Target, a lipocalin-like domain-containing protein from an unclassified Limnohabitans: MKPLIKPFGRRPAMLLLSLALTGCNLALSPPDCPPGQLLGADKLLGHWTVQLAGAAQPWALSLSPHPEHQGSLRGELRQGDQRYPVVADLEGREFTMEESHDGQRIAATWLGTAVHGHCGRWVQGERVVTNQAAEGFSMRRAP

Starting binder, a 113-residue nanobody: EVQLVESGGGVVQPGGSLRLSCVASRIAISLIAVAWYRQTPGNQRDWLATIRVTGKKNYADSVKGRFTVSRDNAKNTVYLQMNSLRPEDTALYYCRDIFATYWGQGTLVTVSS

The predicted pose of the binder on its target:
């Protein structure tokens, strides 16, 4: 009978498949977080490109450690020439950000999730403004 | 001038309870996110809990299950309910909106036998 009874598990094609598994993310950098690693808010530090569903142009977000609130982040959201202070948190994979336009009142709340398998480099969710429909957002690391 | 004022501190025995108040003036409490902090002498302030405009609440691990933050918009007040108090909870307690750069005077909580 024919040789196709060789599922191999250990040889030729399986070795090639094993190499394929190890190289599965050549289009992506190797993950910074091994499977099972918990995300800390430090994974959100730095610069982000933010795409809102209703916006023609992306927004920018910068996040740095909050000086008085361990585990929180603070930063600045930029919409063109407008700059808005923000405070953000990551709890597990749950992202929350408060956006203010006057440095005190909350103008919008962002509720999202760090997308599974991306080590906190991709967050998706909704931006909620009082008395308005929620608007989808996606944010990804900027260079 | 917008102001958040802490009150309700006092002396309690270990295992006791106390409710702190954070009363806002010149702003509706429903428009801000409010956080509670505490400080012992010689140390930085520790964050304890936050209540957001959506009603979402977050807690530091050191107080989860013992402390509860809540809001009463009619009284323009945020509360910190503290249960199962321990001597290490002795501190000066502060409330502040999450964007503020100022601290109030705080309210002192002493937990001792």
């Amino acid at each position: 009978m024919k040789p196709l009874i060789k599922p191999f598990g250990r040889r030729p094609a399986m070795l090639l498949l094993s190499l394929a598994l190890t190289g599965c993310n050549l289009a992506l950098s190797p993950p910074d977080c091994p499977p099972g690693q918990l995300l800390g808010a430090d994974k959100l530090l730095g610069h982000w490109t933010v795409q809102l569903a209703g916006a023609a142009q992306p927004w920018a977000l910068s996040l740095s450690p909050h000086p008085e609130h361990q585990g929180s982040l603070r930063g600045e959201l930029r919409q063109g020439d407008q700059r808005y202070p923000v405070v953000a948190d990551l709890e597990g994979r749950e992202f929350t950000m408060e956006e203010s336009h006057d440095g005190q009142r909350i103008a919008a709340t962002w509720l999202g999730t760090a997308v599974h398998g991306h080590c906190g480099r991709w967050v998706q969710g909704e931006r909620v403004v009082t008395n308005q429909a929620a608007e989808g957002f996606s944010m990804r690391r900027a260079p | 001038e917008v102001q958040l004022v802490e009150s309700g501190g006092g002396v309690v025995q270990p295992g006791g309870s106390l409710r702190l108040s954070c009363v806002a003036s010149r702003i509706a409490i429903s428009l801000i996110a409010v956080a509670w902090y505490r400080q012992t002498p010689g140390n930085q302030r520790d964050w304890l809990a936050t209540i957001r405009v959506t009603g979402k609440k977050n807690y530091a691990d050191s107080v989860k299950g013992r402390f509860t933050v809540s809001r009463d918009n009619a009284k323009n007040t945020v509360y910190l309910q503290m249960n199962s108090l321990r001597p290490e909870d002795t501190a000066l307690y502060y409330c502040r909106d999450i964007f503020a750069t100022y601290w109030g005077q705080g309210t002192l909580v002493t937990v001792s036998s």

The site on the target combined a strand surface, where V87 lay among the acidic D89, E91, E94 and E98, with loops around H69 and Q104 to I106. The nanobody met it with all three complementarity-determining regions (CDRs) and part of its framework. Residues are numbered sequentially along each chain, without an antibody scheme.

All structures and binding effects were computed, and none was tested by experiment. Each round compared one swap in the binder with the baseline, the best design up to that point.

## Round 1: I32L

In CDR1, I32 rested against target Q104 and was swapped for its isomer, leucine. Per the model, I32L probably boosted affinity, and it entered the baseline. L32 only grazed target Q104, R105 and I106, while binder K56 gained packing against target E94. The local contacts did not explain the improvement.

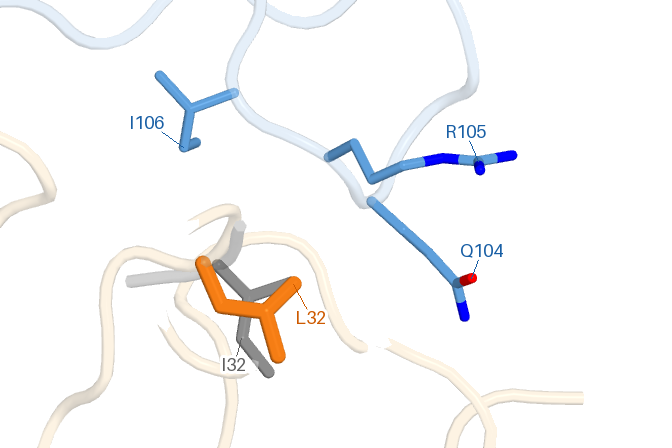
The I32L swap, with the old side chain in gray, the new one in orange, and target Q104, R105 and I106 in blue. The close-ups each come from a single predicted structure, whose polar contacts are dashed; only those that persist from model to model count as bonds in the text.

## Round 2: K56N

K56 in CDR2 lay against target E94 and formed a salt bridge with it. I judged K56N a loss for predicted binding, and the baseline stood. Asparagine merely brushed target L111, and binder N58 lost its hydrogen bond to target E91. A short, neutral side chain was probably a poor substitute for a long cation beside these glutamates.

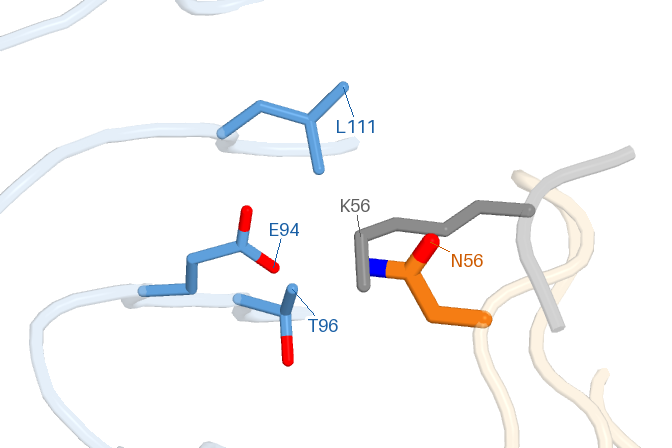
K56N beside target E94, T96 and L111.

## Round 3: V53K

Lysine replaced V53, a CDR2 residue in contact with target I106. Scoring V53K suggested better binding, so it was carried forward. K53 still met I106, although binder A33 no longer packed there, and binder L32 and R52 settled against target R105 and D89, respectively. The position may have suited a flexible, polar residue better than a hydrophobic one.

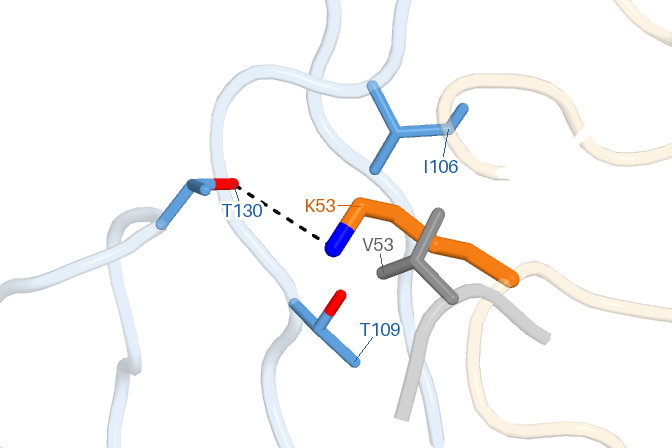
V53K with target I106, T109 and T130.

## Round 4: D97S

D97 in CDR3 both hydrogen-bonded to target Q104 and packed against it. In terms of modelled binding, the D97S variant was impaired, and it was set aside. Serine scarcely reached Q104, and binder L32 lost its packing with target Q104 and R105. Aspartate's longer reach and hydrogen-bond acceptors likely helped hold this target loop against the binder.

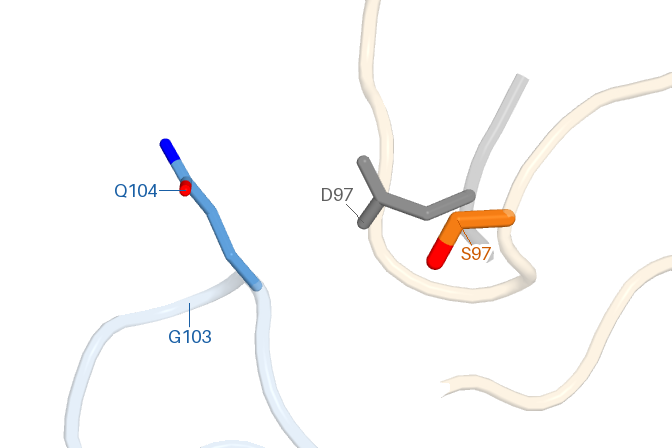
D97S near target G103 and Q104.

## Round 5: L32Q

Glutamine replaced L32 in CDR1, which by then leaned on target Q104 and R105. L32Q was expected to weaken the complex, so leucine stayed. Q32 made only glancing contact with target I106, and binder V2 and L31 lost their packing on the same loop. A polar amide probably fitted the aliphatic stems of Q104 and R105 less well than leucine did.

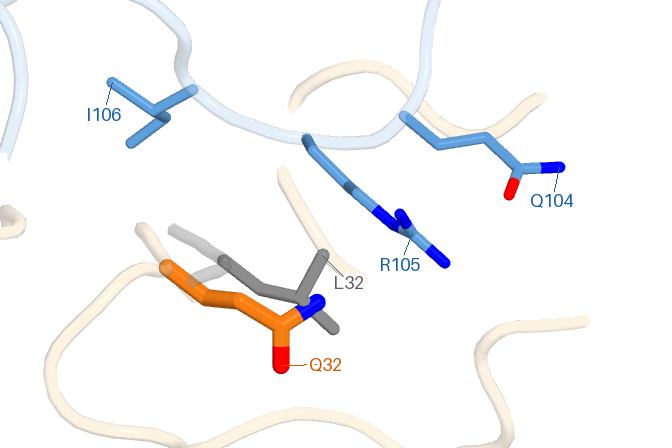
L32Q with target Q104, R105 and I106.

## Round 6: K53G

This swap removed the side chain of K53, the CDR2 residue lying against target I106. According to the model, K53G probably did not alter affinity, and the baseline kept lysine. Glycine only skimmed target E98 and I106, while binder N58 gained a hydrogen bond to target D89. The earlier benefit of V53K may therefore have come more from removing valine than from adding a charge.

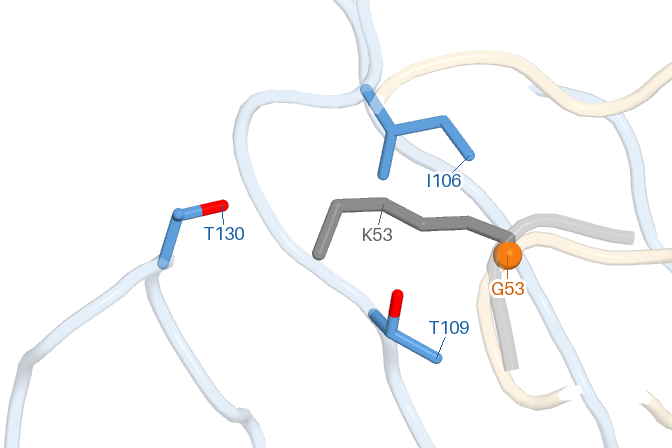
K53G near target I106, T109 and T130.

## Round 7: I98L

I98 in CDR3 sat among target H69, V87 and E98. On the prediction, I counted I98L a heavy loss for binding, and it was dropped. Leucine kept H69 and V87 but lost E98, and neighbouring binder D97 stopped packing against target Q104. Since the isomers share size and hydrophobicity, the position of the branch was probably what mattered.

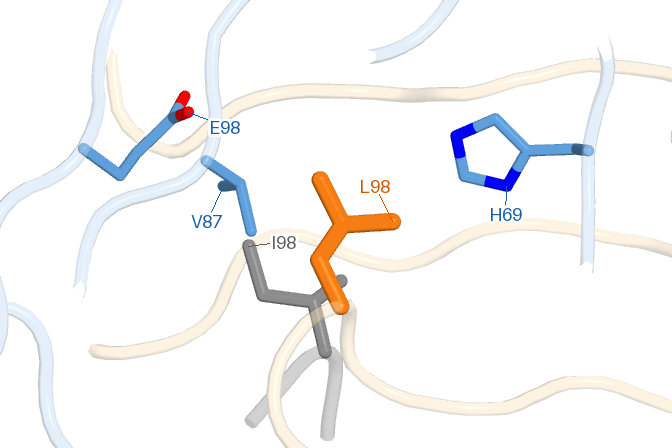
I98L among target H69, V87 and E98.

## Round 8: R52S

R52 in CDR2 formed salt bridges with target D89 and E98, packed against both, and hydrogen-bonded to target T96. Scoring R52S pointed to far poorer binding, and arginine was retained. The variant could not be placed on the target with confidence. Serine presumably lacked both the length and the charge to engage the acidic strand surface.

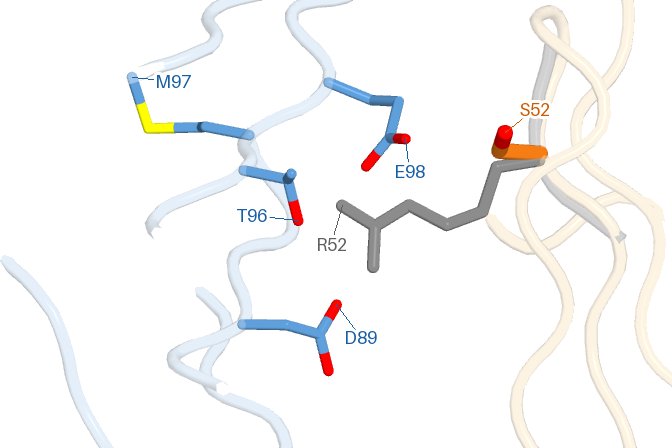
R52S, laid onto the earlier design's pose, with target D89, T96, M97 and E98.

## Round 9: F99N

F99 in CDR3 contacted a broad patch of the target: P85, V86, V87, E98, S100, G103 and I106. Predicted binding of the F99N variant was severely impaired, and the baseline stood. No reliable arrangement of the complex emerged. A small polar amide probably could not replace an aromatic ring that spanned the strands and the adjoining loop.

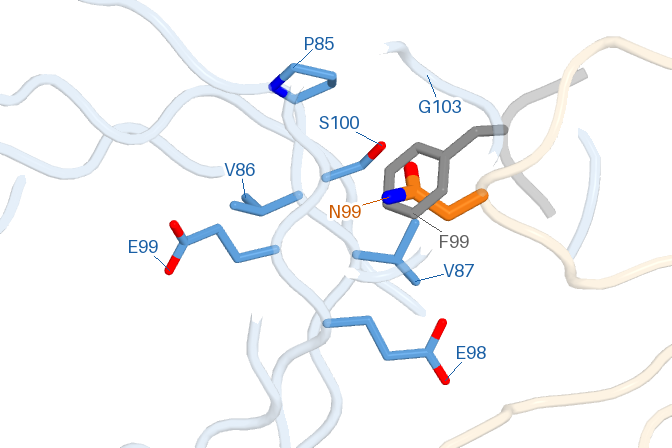
F99N with target P85, V86, V87, E98, E99, S100 and G103.

## Round 10: A33M

Methionine replaced A33, a CDR1 residue that only lightly touched target I106. A33M was expected to weaken the complex greatly and was discarded. M33 reached target E98, but binder L32 lost its packing on target Q104 and R105, and the hydrogen bonds to target H69 were rearranged. The added bulk seems to have displaced its neighbours.

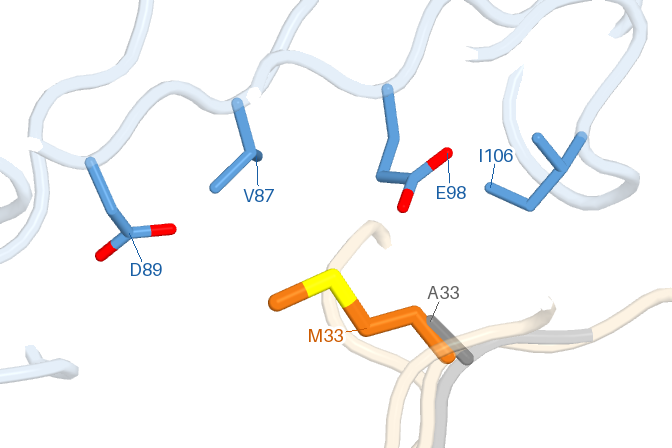
A33M beside target V87, D89, E98 and I106.

## Round 11: T50Q

T50 in CDR2 had only marginal contact with target H69. By the model's estimate, T50Q probably lowered affinity, so threonine remained. Glutamine hydrogen-bonded to target H69 and D89, but Y37 in the binder's framework lost both its hydrogen bond and its packing with H69. The new bonds apparently did not repay the loss of the existing ones.

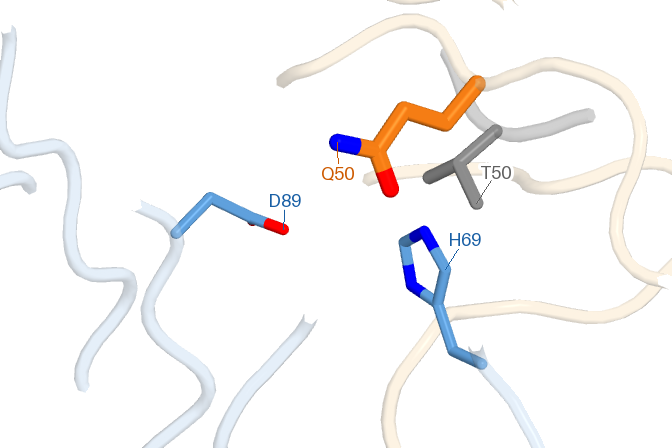
T50Q with target H69 and D89.

## Round 12: K53Y

Tyrosine replaced K53 of CDR2, which rested on target I106. I rated K53Y a setback for predicted binding, and it was not kept. Y53 also met I106, so the contacts offered no explanation. Taken with valine and glycine, the result hinted that a branched or aromatic hydrophobic group was unwelcome here.

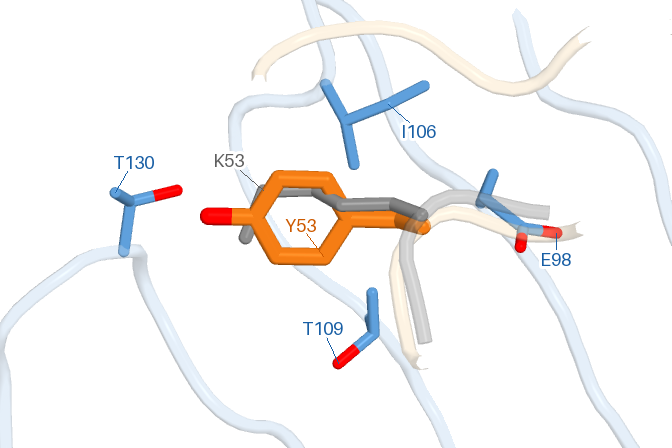
K53Y near target E98, I106, T109 and T130.

## Round 13: A33V

A33 in CDR1, just within reach of target I106, was swapped for valine. The computed result for A33V suggested much poorer binding, and alanine stayed. Valine packed against target E98 and I106, while binder I98 lost its packing with E98, and binder R52 with target D89. Even a modest enlargement appeared to crowd the residues around it.

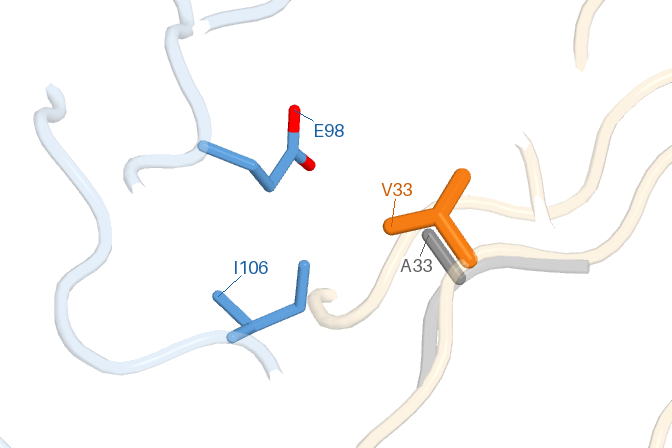
A33V with target E98 and I106.

## Round 14: I98W

Tryptophan replaced I98 in CDR3, where isoleucine touched target H69, V87 and E98. As for binding, the I98W variant was predicted to be greatly impaired, and it was rejected. Like leucine, tryptophan held H69 and V87 but not E98, and binder F99 also lost its packing with that glutamate. The space seemed to need isoleucine's shape more than extra hydrophobic surface.

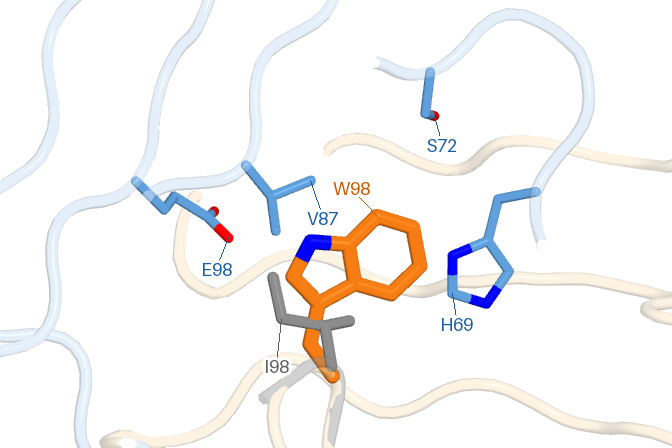
I98W among target H69, S72, V87 and E98.

## Round 15: L32P

L32 in CDR1, lying along target Q104 and R105, was swapped for proline. L32P was expected to weaken the complex substantially, and the baseline was kept. P32 only brushed target I106, and binder V2, I27 and L31 lost packing against the same loop, although new hydrogen bonds appeared elsewhere. Proline probably removed leucine's reach and also constrained the CDR1 backbone.

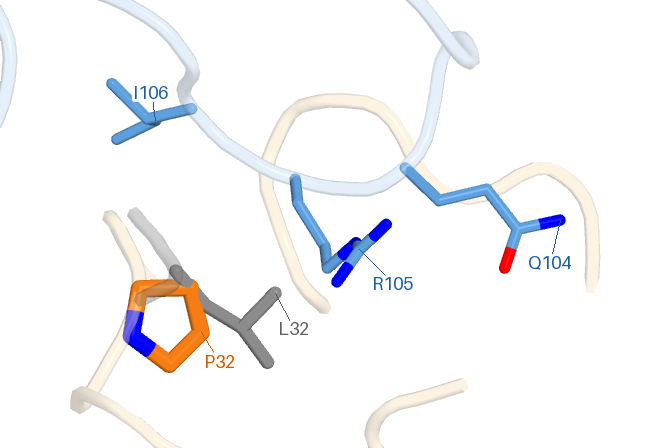
L32P beside target Q104, R105 and I106.

## Round 16: A33F

Phenylalanine replaced A33 in CDR1, whose contact with target I106 was faint. Per the model, A33F probably lowered affinity sharply, and it was dropped. The ring met target V87, E98 and I106, but binder L32 lost its packing and binder R52 its hydrogen bond to target T96. As with methionine and valine, the likely cause was a lack of room.

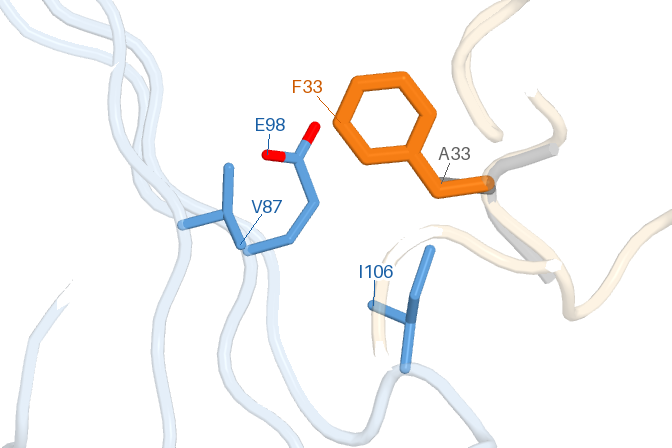
A33F with target V87, E98 and I106.

## Round 17: L31T

L31 in CDR1 lay against target R105 and shared a backbone hydrogen bond with target I106. I considered L31T neutral for predicted binding, and leucine remained in the baseline. Threonine preserved both interactions, amid mixed gains and losses elsewhere. The tolerance plausibly arose because a bond between backbones depends little on the side chain.

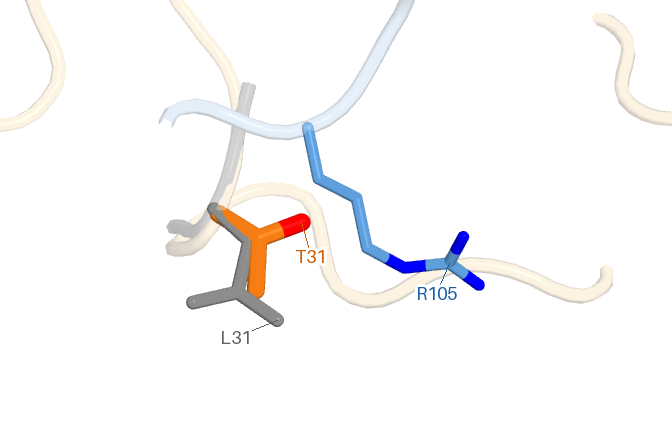
L31T next to target R105.

## Round 18: N58K

N58 in CDR2 made only slight contact with target D89 and E91. Scoring N58K suggested better binding, and the variant became the baseline. Lysine formed a salt bridge with target D89 and hydrogen bonds to target S72 and the G71 backbone. Its length and charge probably outweighed the packing that binder L31, L32 and R52 gave up.

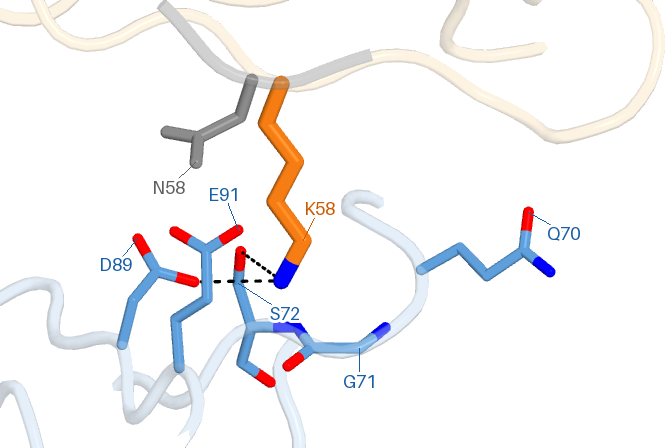
N58K with target Q70, G71, S72, D89 and E91.

## The resulting design and the target's preferences

The best design was I32L/V53K/N58K: EVQLVESGGGVVQPGGSLRLSCVASRIAISLLAVAWYRQTPGNQRDWLATIRKTGKKKYADSVKGRFTVSRDNAKNTVYLQMNSLRPEDTALYYCRDIFATYWGQGTLVTVSS

It was predicted to bind far better than the starting nanobody, and its interface was modelled with confidence.

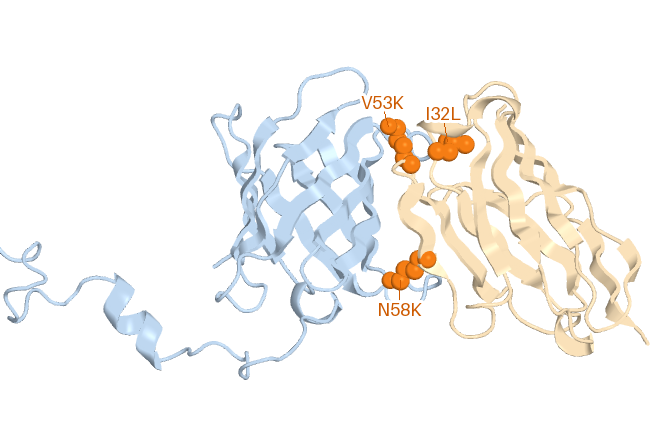
The whole final complex, with the target in pale blue, the binder in pale orange and the I32L/V53K/N58K side chains as orange spheres.

The predictions favored a binder built around R52, I98 and F99. Position 52 called for a long cation to pair with target D89 and E98, position 98 for isoleucine's shape beside target H69 and V87, and position 99 for a large ring between the target's strands and I106. Lysines at binder positions 56 and 58 complemented the acidic surface, pairing with target E91 and D89, respectively, in the final model. Against the target's Q104 loop, leucine was preferred at binder position 32 and hydrogen-bonding aspartate at 97.

There was some freedom at binder position 31, which accepted threonine, and at 53, where lysine or glycine did better than valine or tyrosine. The predictions disfavored enlarging binder A33, putting proline or glutamine at 32, and trading the charged residues at 52, 56 and 97 for short neutral ones. They also disfavored new contacts that displaced established ones, as glutamine at binder position 50 did around target H69.